# A helical minibinder against a Chloroflexota polyketide cyclase

## The starting design

The starting design was an 80-residue minibinder that laid two helices across a polyketide cyclase from Chloroflexota. Binding was never measured; all structures and outcomes here came from computational prediction.

Target sequence, possibly one domain of the protein: MADYQFVTIWRVEAAIEDVWDAIYDSLKWPQWWQSVAKVTEIEAGDENGLGSVRRYEWTTRLPYTLAFDMRVTRIERPNILEGEAFGELTGTGLWEFTADDGHTMVKYTWRVRTTKTWMNILAPIARPVFAWNHNAVMQDGAVGLAKILDADVEVIEA

Starting binder sequence: SEELKELIKEMAVKHKRFSSLMEQLEELEKNGVESEEDKERYEALLEKMEALKKKMNVLAKKLAKAEEEDEEEEEEEENQ

Folding the sequences together gives this model.
Amino acid sequence: MADYQFVTIWRVEAAIEDVWDAIYDSLKWPQWWQSVAKVTEIEAGDENGLGSVRRYEWTTRLPYTLAFDMRVTRIERPNILEGEAFGELTGTGLWEFTADDGHTMVKYTWRVRTTKTWMNILAPIARPVFAWNHNAVMQDGAVGLAKILDADVEVIEA
Amino acid sequence: SEELKELIKEMAVKHKRFSSLMEQLEELEKNGVESEEDKERYEALLEKMEALKKKMNVLAKKLAKAEEEDEEEEEEEENQ
């Protein structure tokens, strides 16, 4: 099985509640996150959004499309947002937010594996391309977030 | 299957070529794209990568179909 783990840290010069609200409201991501083409709600969750399922369509640098959905599995505003990926990717995405004296530190951990056999066989060759793509997506997110919050955003780890 | 194996080899070749183009693109982005010659090189790389991406998308669909057909054949053999 080909496993991928990517950790990205953003340092955002904005209040934690504003940062949380921007990330949490993923239906609006296409308005500010360049690499996000479309977000569709497939299944509504409870009144707080727990258990909701959303389909993400990305305009990525990958040479082929991977279809997957995300189910929200954990919400602890304003600090934790976690989801499970399923479809052609399976795994977890974990957002962690910490307030730090006028800044918000955002850590995103993307831990997934591909489910197609041919992708698993090709993983050693494909891994640099997947890493490049993920870093580009997260850089686009930082740029977009900076614009909508009118705040500086620094990508610390790629 | 032999079809699946050949398609995987073809995709491996295309993936290696894509990675080479990716590295060239990253090198240009690091140095800045300022001269008219650099802009032409950058656009040429993007064009090559887009063309390769289209070919790889077609191949990915063939791979998905071939993998599905192999699964069906294995099920039939086990049931006999």

Binder helix 1 ran along a largely hydrophobic, helical stretch of the target, with Ile8 and Met11 near the target's Trp118 and Leu122, and Phe18 and Met22 against its Val129 and Trp132. Binder helix 2 crossed the target loop from Thr60 to Tyr64, then reached the target's Thr117 and Trp118 through Glu67.

## The helix 1 face and the end of helix 2

In round 1 the binder took on His15 to Leu, and its predicted engagement with the target was enhanced. The histidine had hydrogen-bonded to the target's Tyr64 and touched Ile125, Ala126 and Val129. Leucine kept only Ile125 and Ala126, and the binder's Met11 and Ala60 also lost Tyr64. The contacts alone did not explain the gain, though leucine may be easier to bury among nonpolar side chains. The substitution was carried forward.

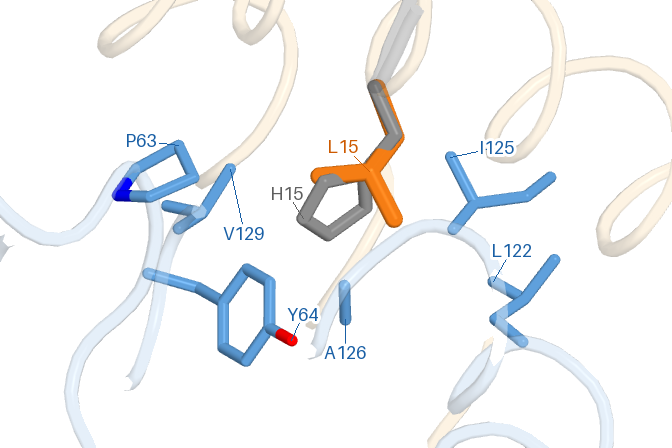
His15 to Leu near the target's Tyr64, Ile125 and Ala126, with the old side chain gray, the new one orange and target residues blue. The close-ups each come from a single predicted structure, whose polar contacts are dashed; the text counts only contacts that most of the models share.

As for round 2, Ala64 to Leu with Glu67 to His, the binder ended up with far worse predicted binding than the best design so far. Ala64 had only grazed the target's Trp118, while Glu67 had hydrogen-bonded to the Thr117 side chain and the backbone of Thr117 and Trp118. The variant could not be placed reliably on the target, and neither substitution could be singled out.

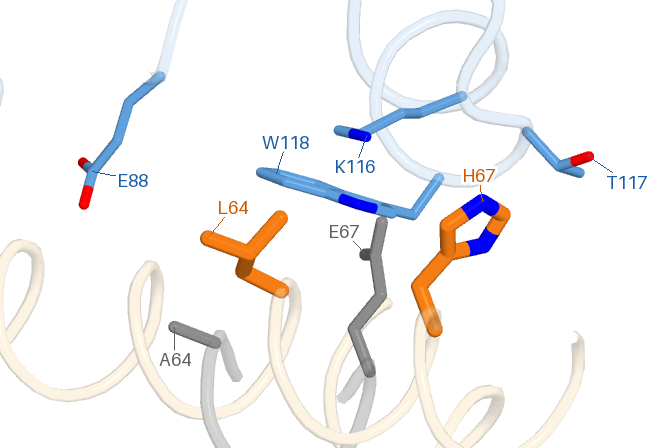
Ala64 to Leu and Glu67 to His beside the target's Lys116, Thr117 and Trp118.

When round 3 introduced Lys16 to Arg and Phe18 to Tyr, modelled binding improved. Arginine lay against the target's Ile125 as lysine had. Tyrosine kept the ring's contacts with the target's Pro63 and Val129 and added a hydrogen bond to the Arg61 backbone. It left the target's Trp132, which the binder's Leu25 now touched. The new bond was a plausible source of the gain, although this round could not separate the substitutions. Both were kept.

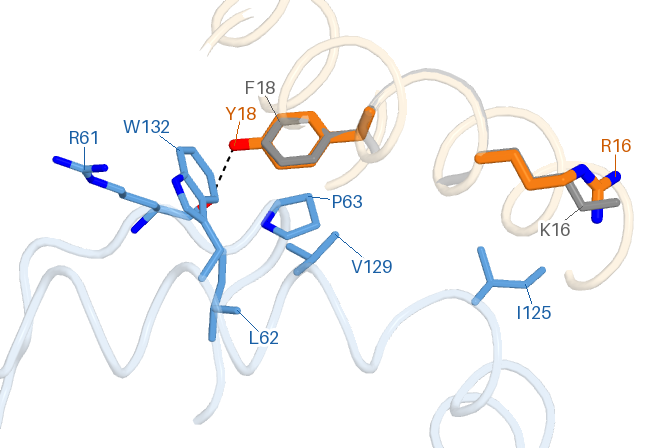
Lys16 to Arg and Phe18 to Tyr with the target's Arg61, Pro63, Ile125 and Val129.

Round 4 put Leu15 to Ile and Ser19 to Ala in the binder: likely on par with the best design so far. Isoleucine added the target's Leu122 to the Ile125 and Ala126 contacts, and position 19 stayed at the fringe, near the target's Val129. Either aliphatic side chain seemed to suit position 15, but the pair was not adopted.

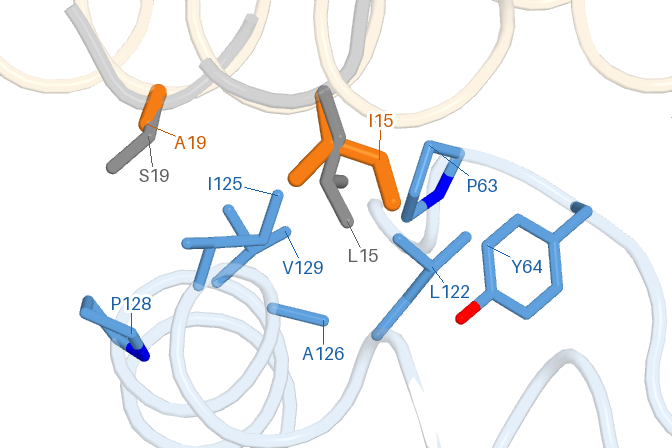
Leu15 to Ile and Ser19 to Ala with the target's Leu122, Ile125, Ala126 and Val129.

## Side chains facing the target's backbone

In round 5 the binder took on Glu67 to Leu, and its expected engagement was severely impaired. Leucine lost the hydrogen bonds to the target's Thr117 and Trp118 and merely brushed the latter. Backbone NH groups at the start of a helix lack partners within it, so the carboxylate had probably been capping this target helix, which a hydrocarbon cannot do.

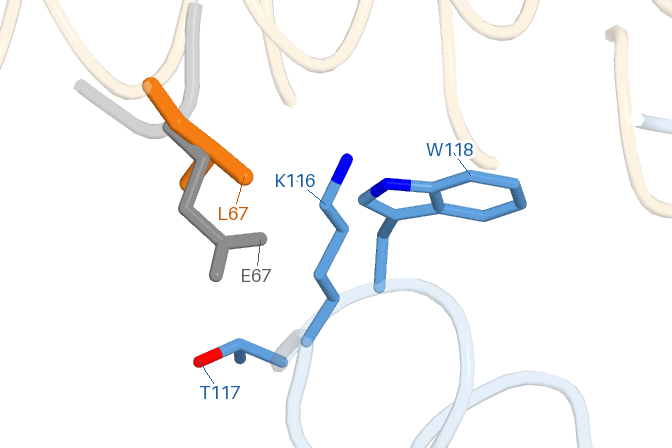
Glu67 to Leu beside the target's Lys116, Thr117 and Trp118.

As for round 6, Tyr18 to Phe, the binder came out binding worse in the prediction. The ring regained the target's Trp132 but lost the bond to its Arg61 backbone. The binder's Leu25 also left Trp132, and its Asn57 lost a bond to the target's Thr65 backbone. With Arg16 still present, this reversal isolated the tyrosine hydroxyl as useful.

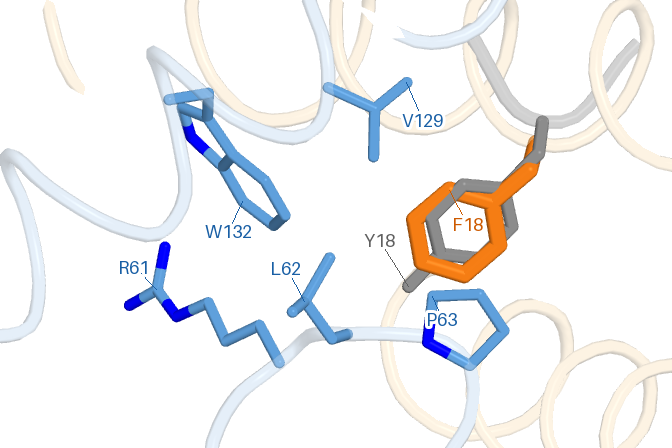
Tyr18 to Phe with the target's Arg61, Pro63, Val129 and Trp132.

When round 7 introduced Arg16 to Pro and Glu67 to Leu, computed binding weakened sharply. No dependable bound arrangement emerged to replace the old contacts with the target's Ile125, Thr117 and Trp118. Proline tends to disrupt helices, but Leu67 had been very damaging alone, so the proline's share was unknown.

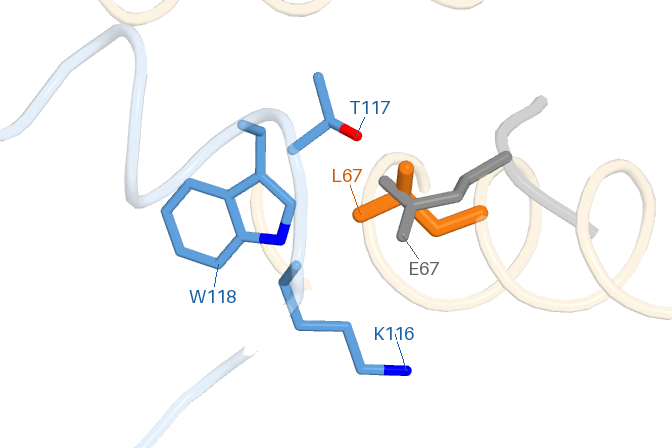
Glu67 to Leu with the target's Lys116, Thr117 and Trp118.

Round 8 paired Tyr18 to Met with Ala64 to Ile: likely a far poorer binder than the best design so far. Methionine gave up the target's Arg61 and Pro63 and hardly reached Val129, while the binder's Met22 and Leu25 lost the target's Pro128 and Trp132, respectively. Isoleucine did settle against the target's Trp118. Losing both ring and hydroxyl was a plausible cause, though Ile64 may have contributed.

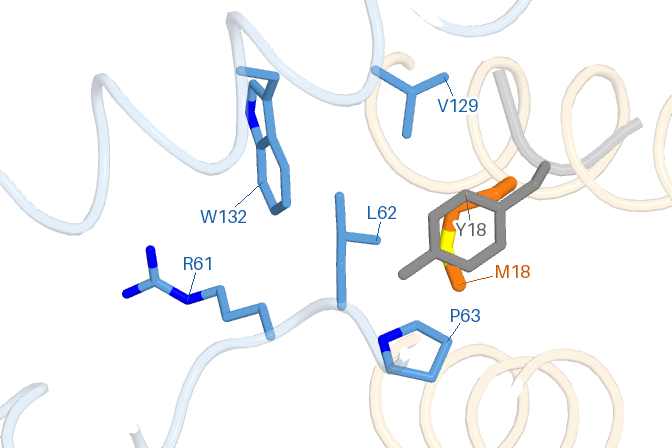
Tyr18 to Met with the target's Arg61, Pro63 and Val129.

## Around the target's Trp118 and Trp132

In round 9 the binder took on Leu25 to Phe and Leu63 to Phe, and its engagement was predicted to suffer. Each ring met the same target residue as the leucine it replaced, Trp132 and Trp118 respectively. However, the binder's Ile8 lost Trp118, and its Glu67 lost its bonds to the target's Thr117. The added bulk may have displaced these neighbors.

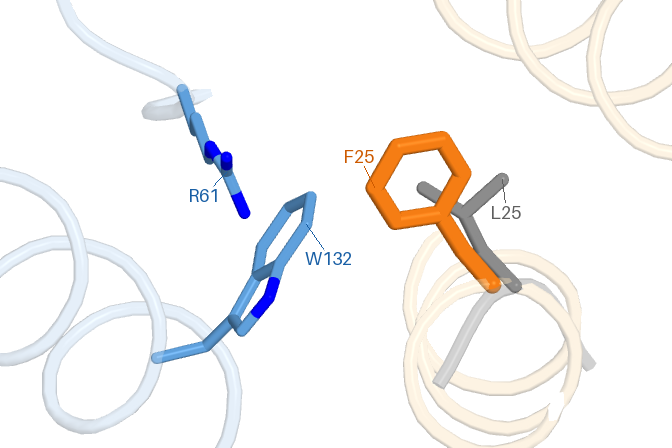
Leu25 to Phe near the target's Arg61 and Trp132.

As for round 10, Asn57 to Tyr with Ala60 to Leu, the binder ended up with weaker modelled binding. Both larger side chains rested on the target's Pro63 and Tyr64, but position 57 lost its bond to the Thr65 backbone. The binder's Tyr18 also left the target's Pro63, and its Met11 left Trp118. The new packing apparently came at the expense of existing contacts.

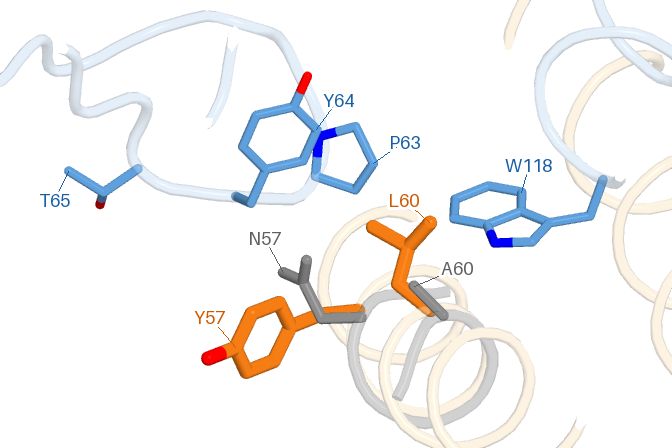
Asn57 to Tyr and Ala60 to Leu with the target's Pro63, Tyr64, Thr65 and Trp118.

When round 11 introduced Glu26 to Leu and Ala64 to Asn, predicted binding improved. Leucine lay on the target's Trp132 as glutamate had, offering the ring a nonpolar partner. Asparagine hydrogen-bonded to the target's Trp118, which alanine had scarcely reached. The binder's Leu15 and Ala60 also picked up the target's Pro63 and Tyr64, respectively. Either substitution could have helped, and both were carried forward.

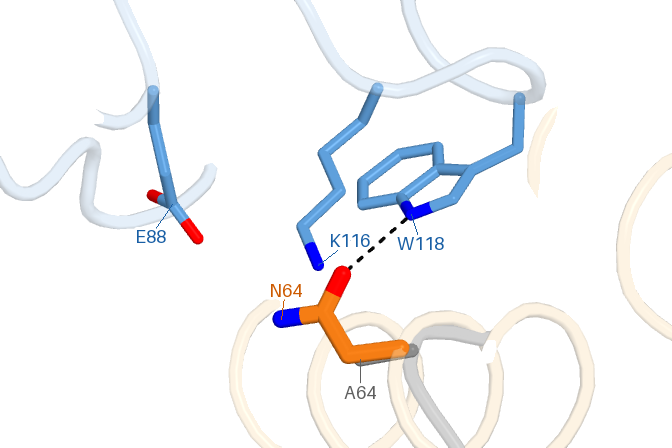
Ala64 to Asn with the target's Glu88, Lys116 and Trp118.

Round 12 put Leu26 to Val and Glu67 to Trp in the binder: likely poorer than the best design so far. The shorter valine only skimmed the target's Trp132. Tryptophan lay against the target's Thr117 and Trp118 but made none of glutamate's hydrogen bonds, suggesting that packing could not fully replace them.

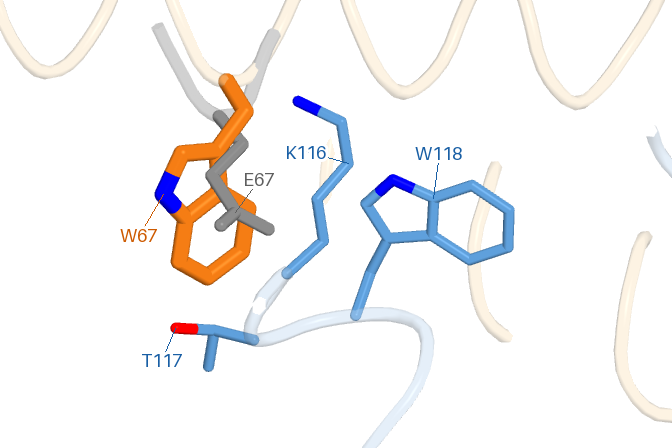
Glu67 to Trp beside the target's Lys116, Thr117 and Trp118.

## Along the target loop from Thr60 to Thr65

In round 13 the binder took on Lys53 to Ser and Glu67 to Lys, and its computed engagement was greatly impaired. Serine bonded to the target's backbone at Leu62 instead of Thr60 and stayed on Pro63. Lys67 lost the glutamate's bonds and made only slight contact with the target's Thr117. A positive charge should suit a helix start poorly, particularly beside the target's Lys116, though the serine's effect was not separated.

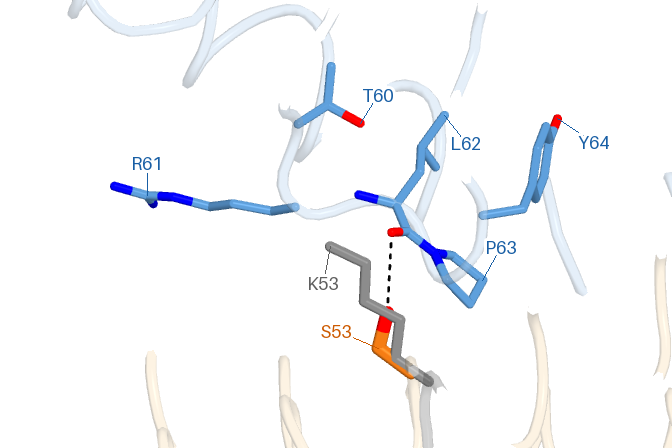
Lys53 to Ser with the target's Thr60, Leu62 and Pro63.

As for round 14, Lys53 to Leu with Leu63 to Phe, the binder was predicted to bind far worse. Leu53 touched the target's Leu62 and Pro63 but could not bond to the Thr60 backbone. Phe63 stayed on the target's Trp118, while the binder's Ile8 lost both Trp118 and Leu122. Ile8 had also been disturbed in round 9, hinting that Phe63 crowded this patch, but it was never tested alone.

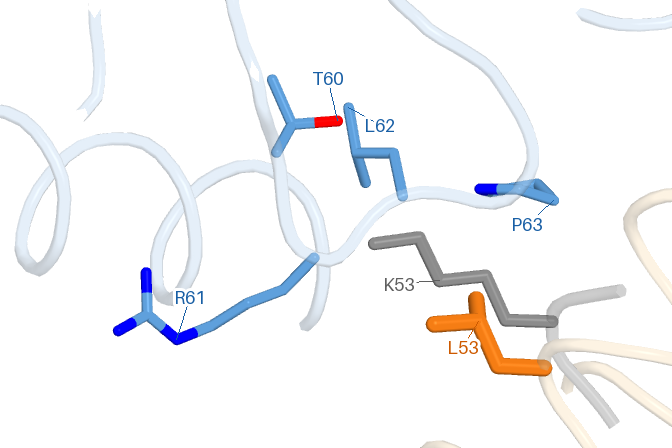
Lys53 to Leu with the target's Thr60, Leu62 and Pro63.

When round 15 introduced Met11 to Lys and Tyr18 to Asn, expected binding fell steeply. Lysine kept the target's Trp118 and Leu122 but lost Tyr64, and brought a charge into hydrophobic surroundings. Asparagine lost the bond to the target's Arg61 and only grazed Pro63 and Val129, while the binder's Met22 left the target's Pro128 and Val129. A short polar group seemed unable to stand in for tyrosine, although Lys11 may have shared the blame.

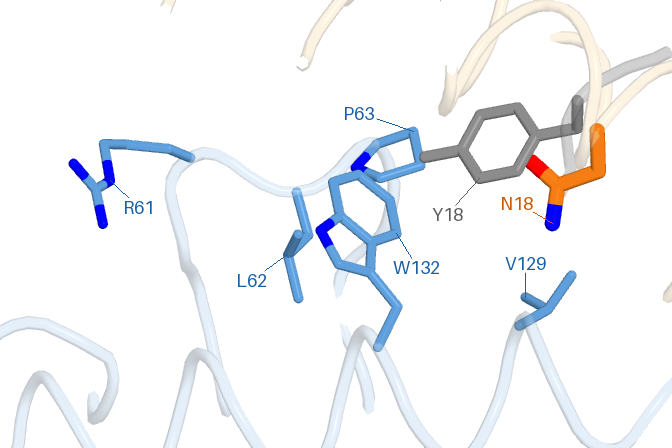
Tyr18 to Asn with the target's Arg61, Pro63 and Val129.

Round 16 combined Lys53 to Arg with Asn57 to His: likely level with the best design so far. The bonds to the target's Thr60 and Thr65 disappeared, but arginine lay along Arg61 and Leu62, and histidine bonded to the backbone at Leu62 and Pro63. One polar grip on the loop had apparently replaced another. The pair was not kept.

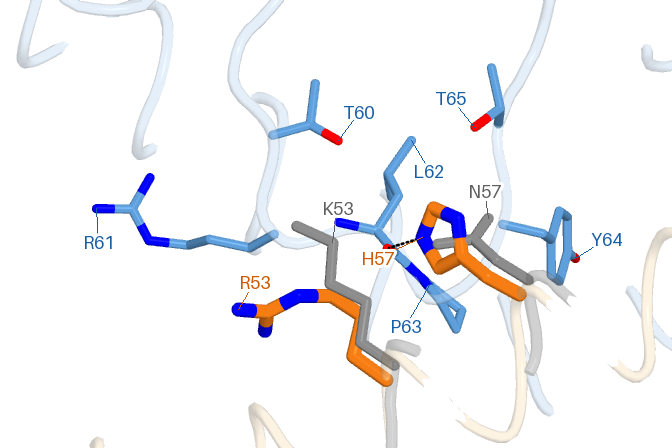
Lys53 to Arg and Asn57 to His along the target loop from Thr60 to Thr65.

## The rim of the interface and beyond

In round 17 the binder took on Leu26 to Val alone, and its predicted engagement was preserved. Valine again made little contact with the target's Trp132, and the binder's Leu15 lost the target's Pro63. Close packing at position 26 thus seemed dispensable, which pointed to Trp67 as the likelier cause of the loss in round 12. Leucine was retained.

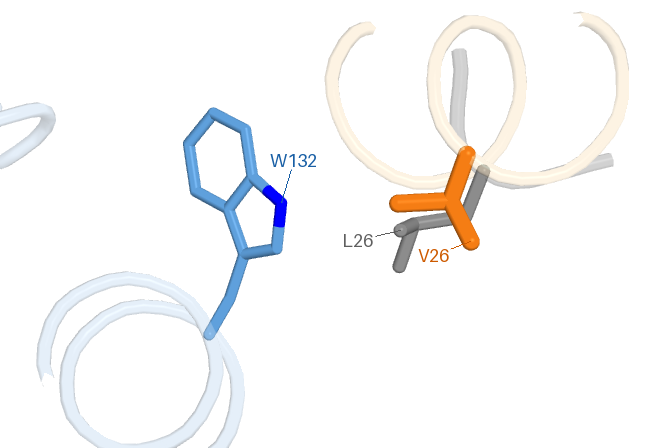
Leu26 to Val beside the target's Trp132.

As for round 18, Asp38 to Asn, the binder was modelled to bind about as well as before. Neither side chain at this helix 2 position had a lasting contact with the target, so the charge probably mattered little. The binder's Leu15 again lost the target's Pro63, with no evident cost. Aspartate stayed.

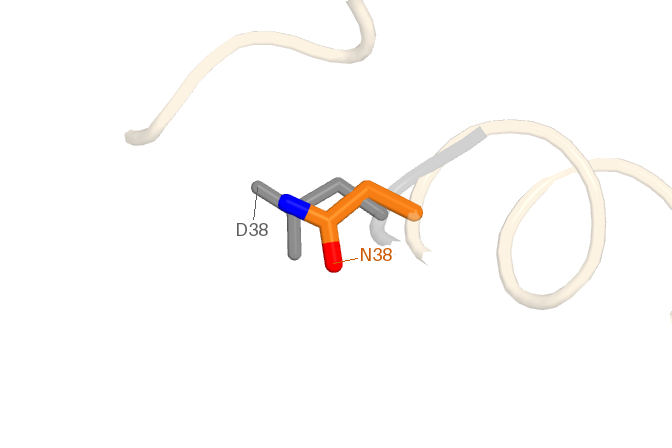
Asp38 to Asn, with no target residue close enough to be drawn.

## The resulting design

The best design overall came from round 11 and carried His15 to Leu, Lys16 to Arg, Phe18 to Tyr, Glu26 to Leu and Ala64 to Asn. It was predicted to bind far better than the starting design, with a confidently modelled interface.

Final binder sequence: SEELKELIKEMAVKLRRYSSLMEQLLELEKNGVESEEDKERYEALLEKMEALKKKMNVLAKKLNKAEEEDEEEEEEEENQ

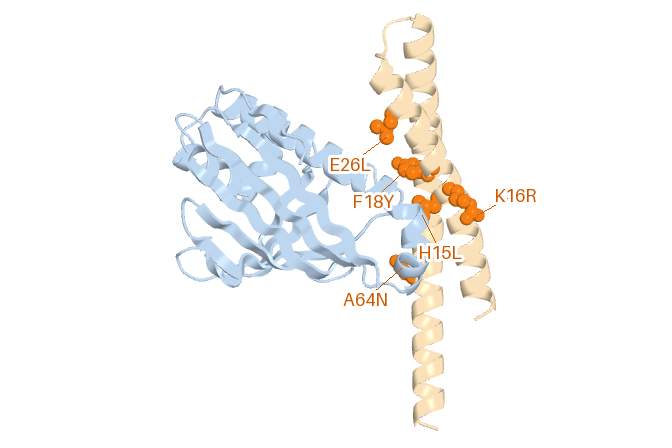
The whole final complex, with the target pale blue, the binder pale orange and side chains that differ from the start as orange spheres.

## What this target wants from a binder

The predictions favored a hydrophobic face held by well-placed hydrogen bonds to the target's backbone. The clearest preferences were glutamate at binder position 67, meeting the target's Thr117 and Trp118, and tyrosine at position 18, resting on the target's Pro63 and Val129 while bonding to Arg61. Every variant that replaced either fared worse.

Between these anchors, the predictions favored leucine or isoleucine at binder position 15, against the target's Ile125 and Ala126. The binder's Ile8, Met11 and Leu63 covered the target's Trp118, and its Met22 and Leu25 covered Trp132, where position 26 accepted leucine or valine. Polar side chains at binder positions 53 and 57 suited the target loop, either lysine with asparagine or arginine with histidine. Asparagine at binder position 64 appeared compatible with the target's Trp118, though its benefit was never isolated.

The predictions argued most firmly against losing the carboxylate at binder position 67 or the tyrosine at 18. On weaker evidence from paired substitutions, they also disfavored lysine at 11 and larger hydrophobic side chains at 25, 57, 60, 63 and 64.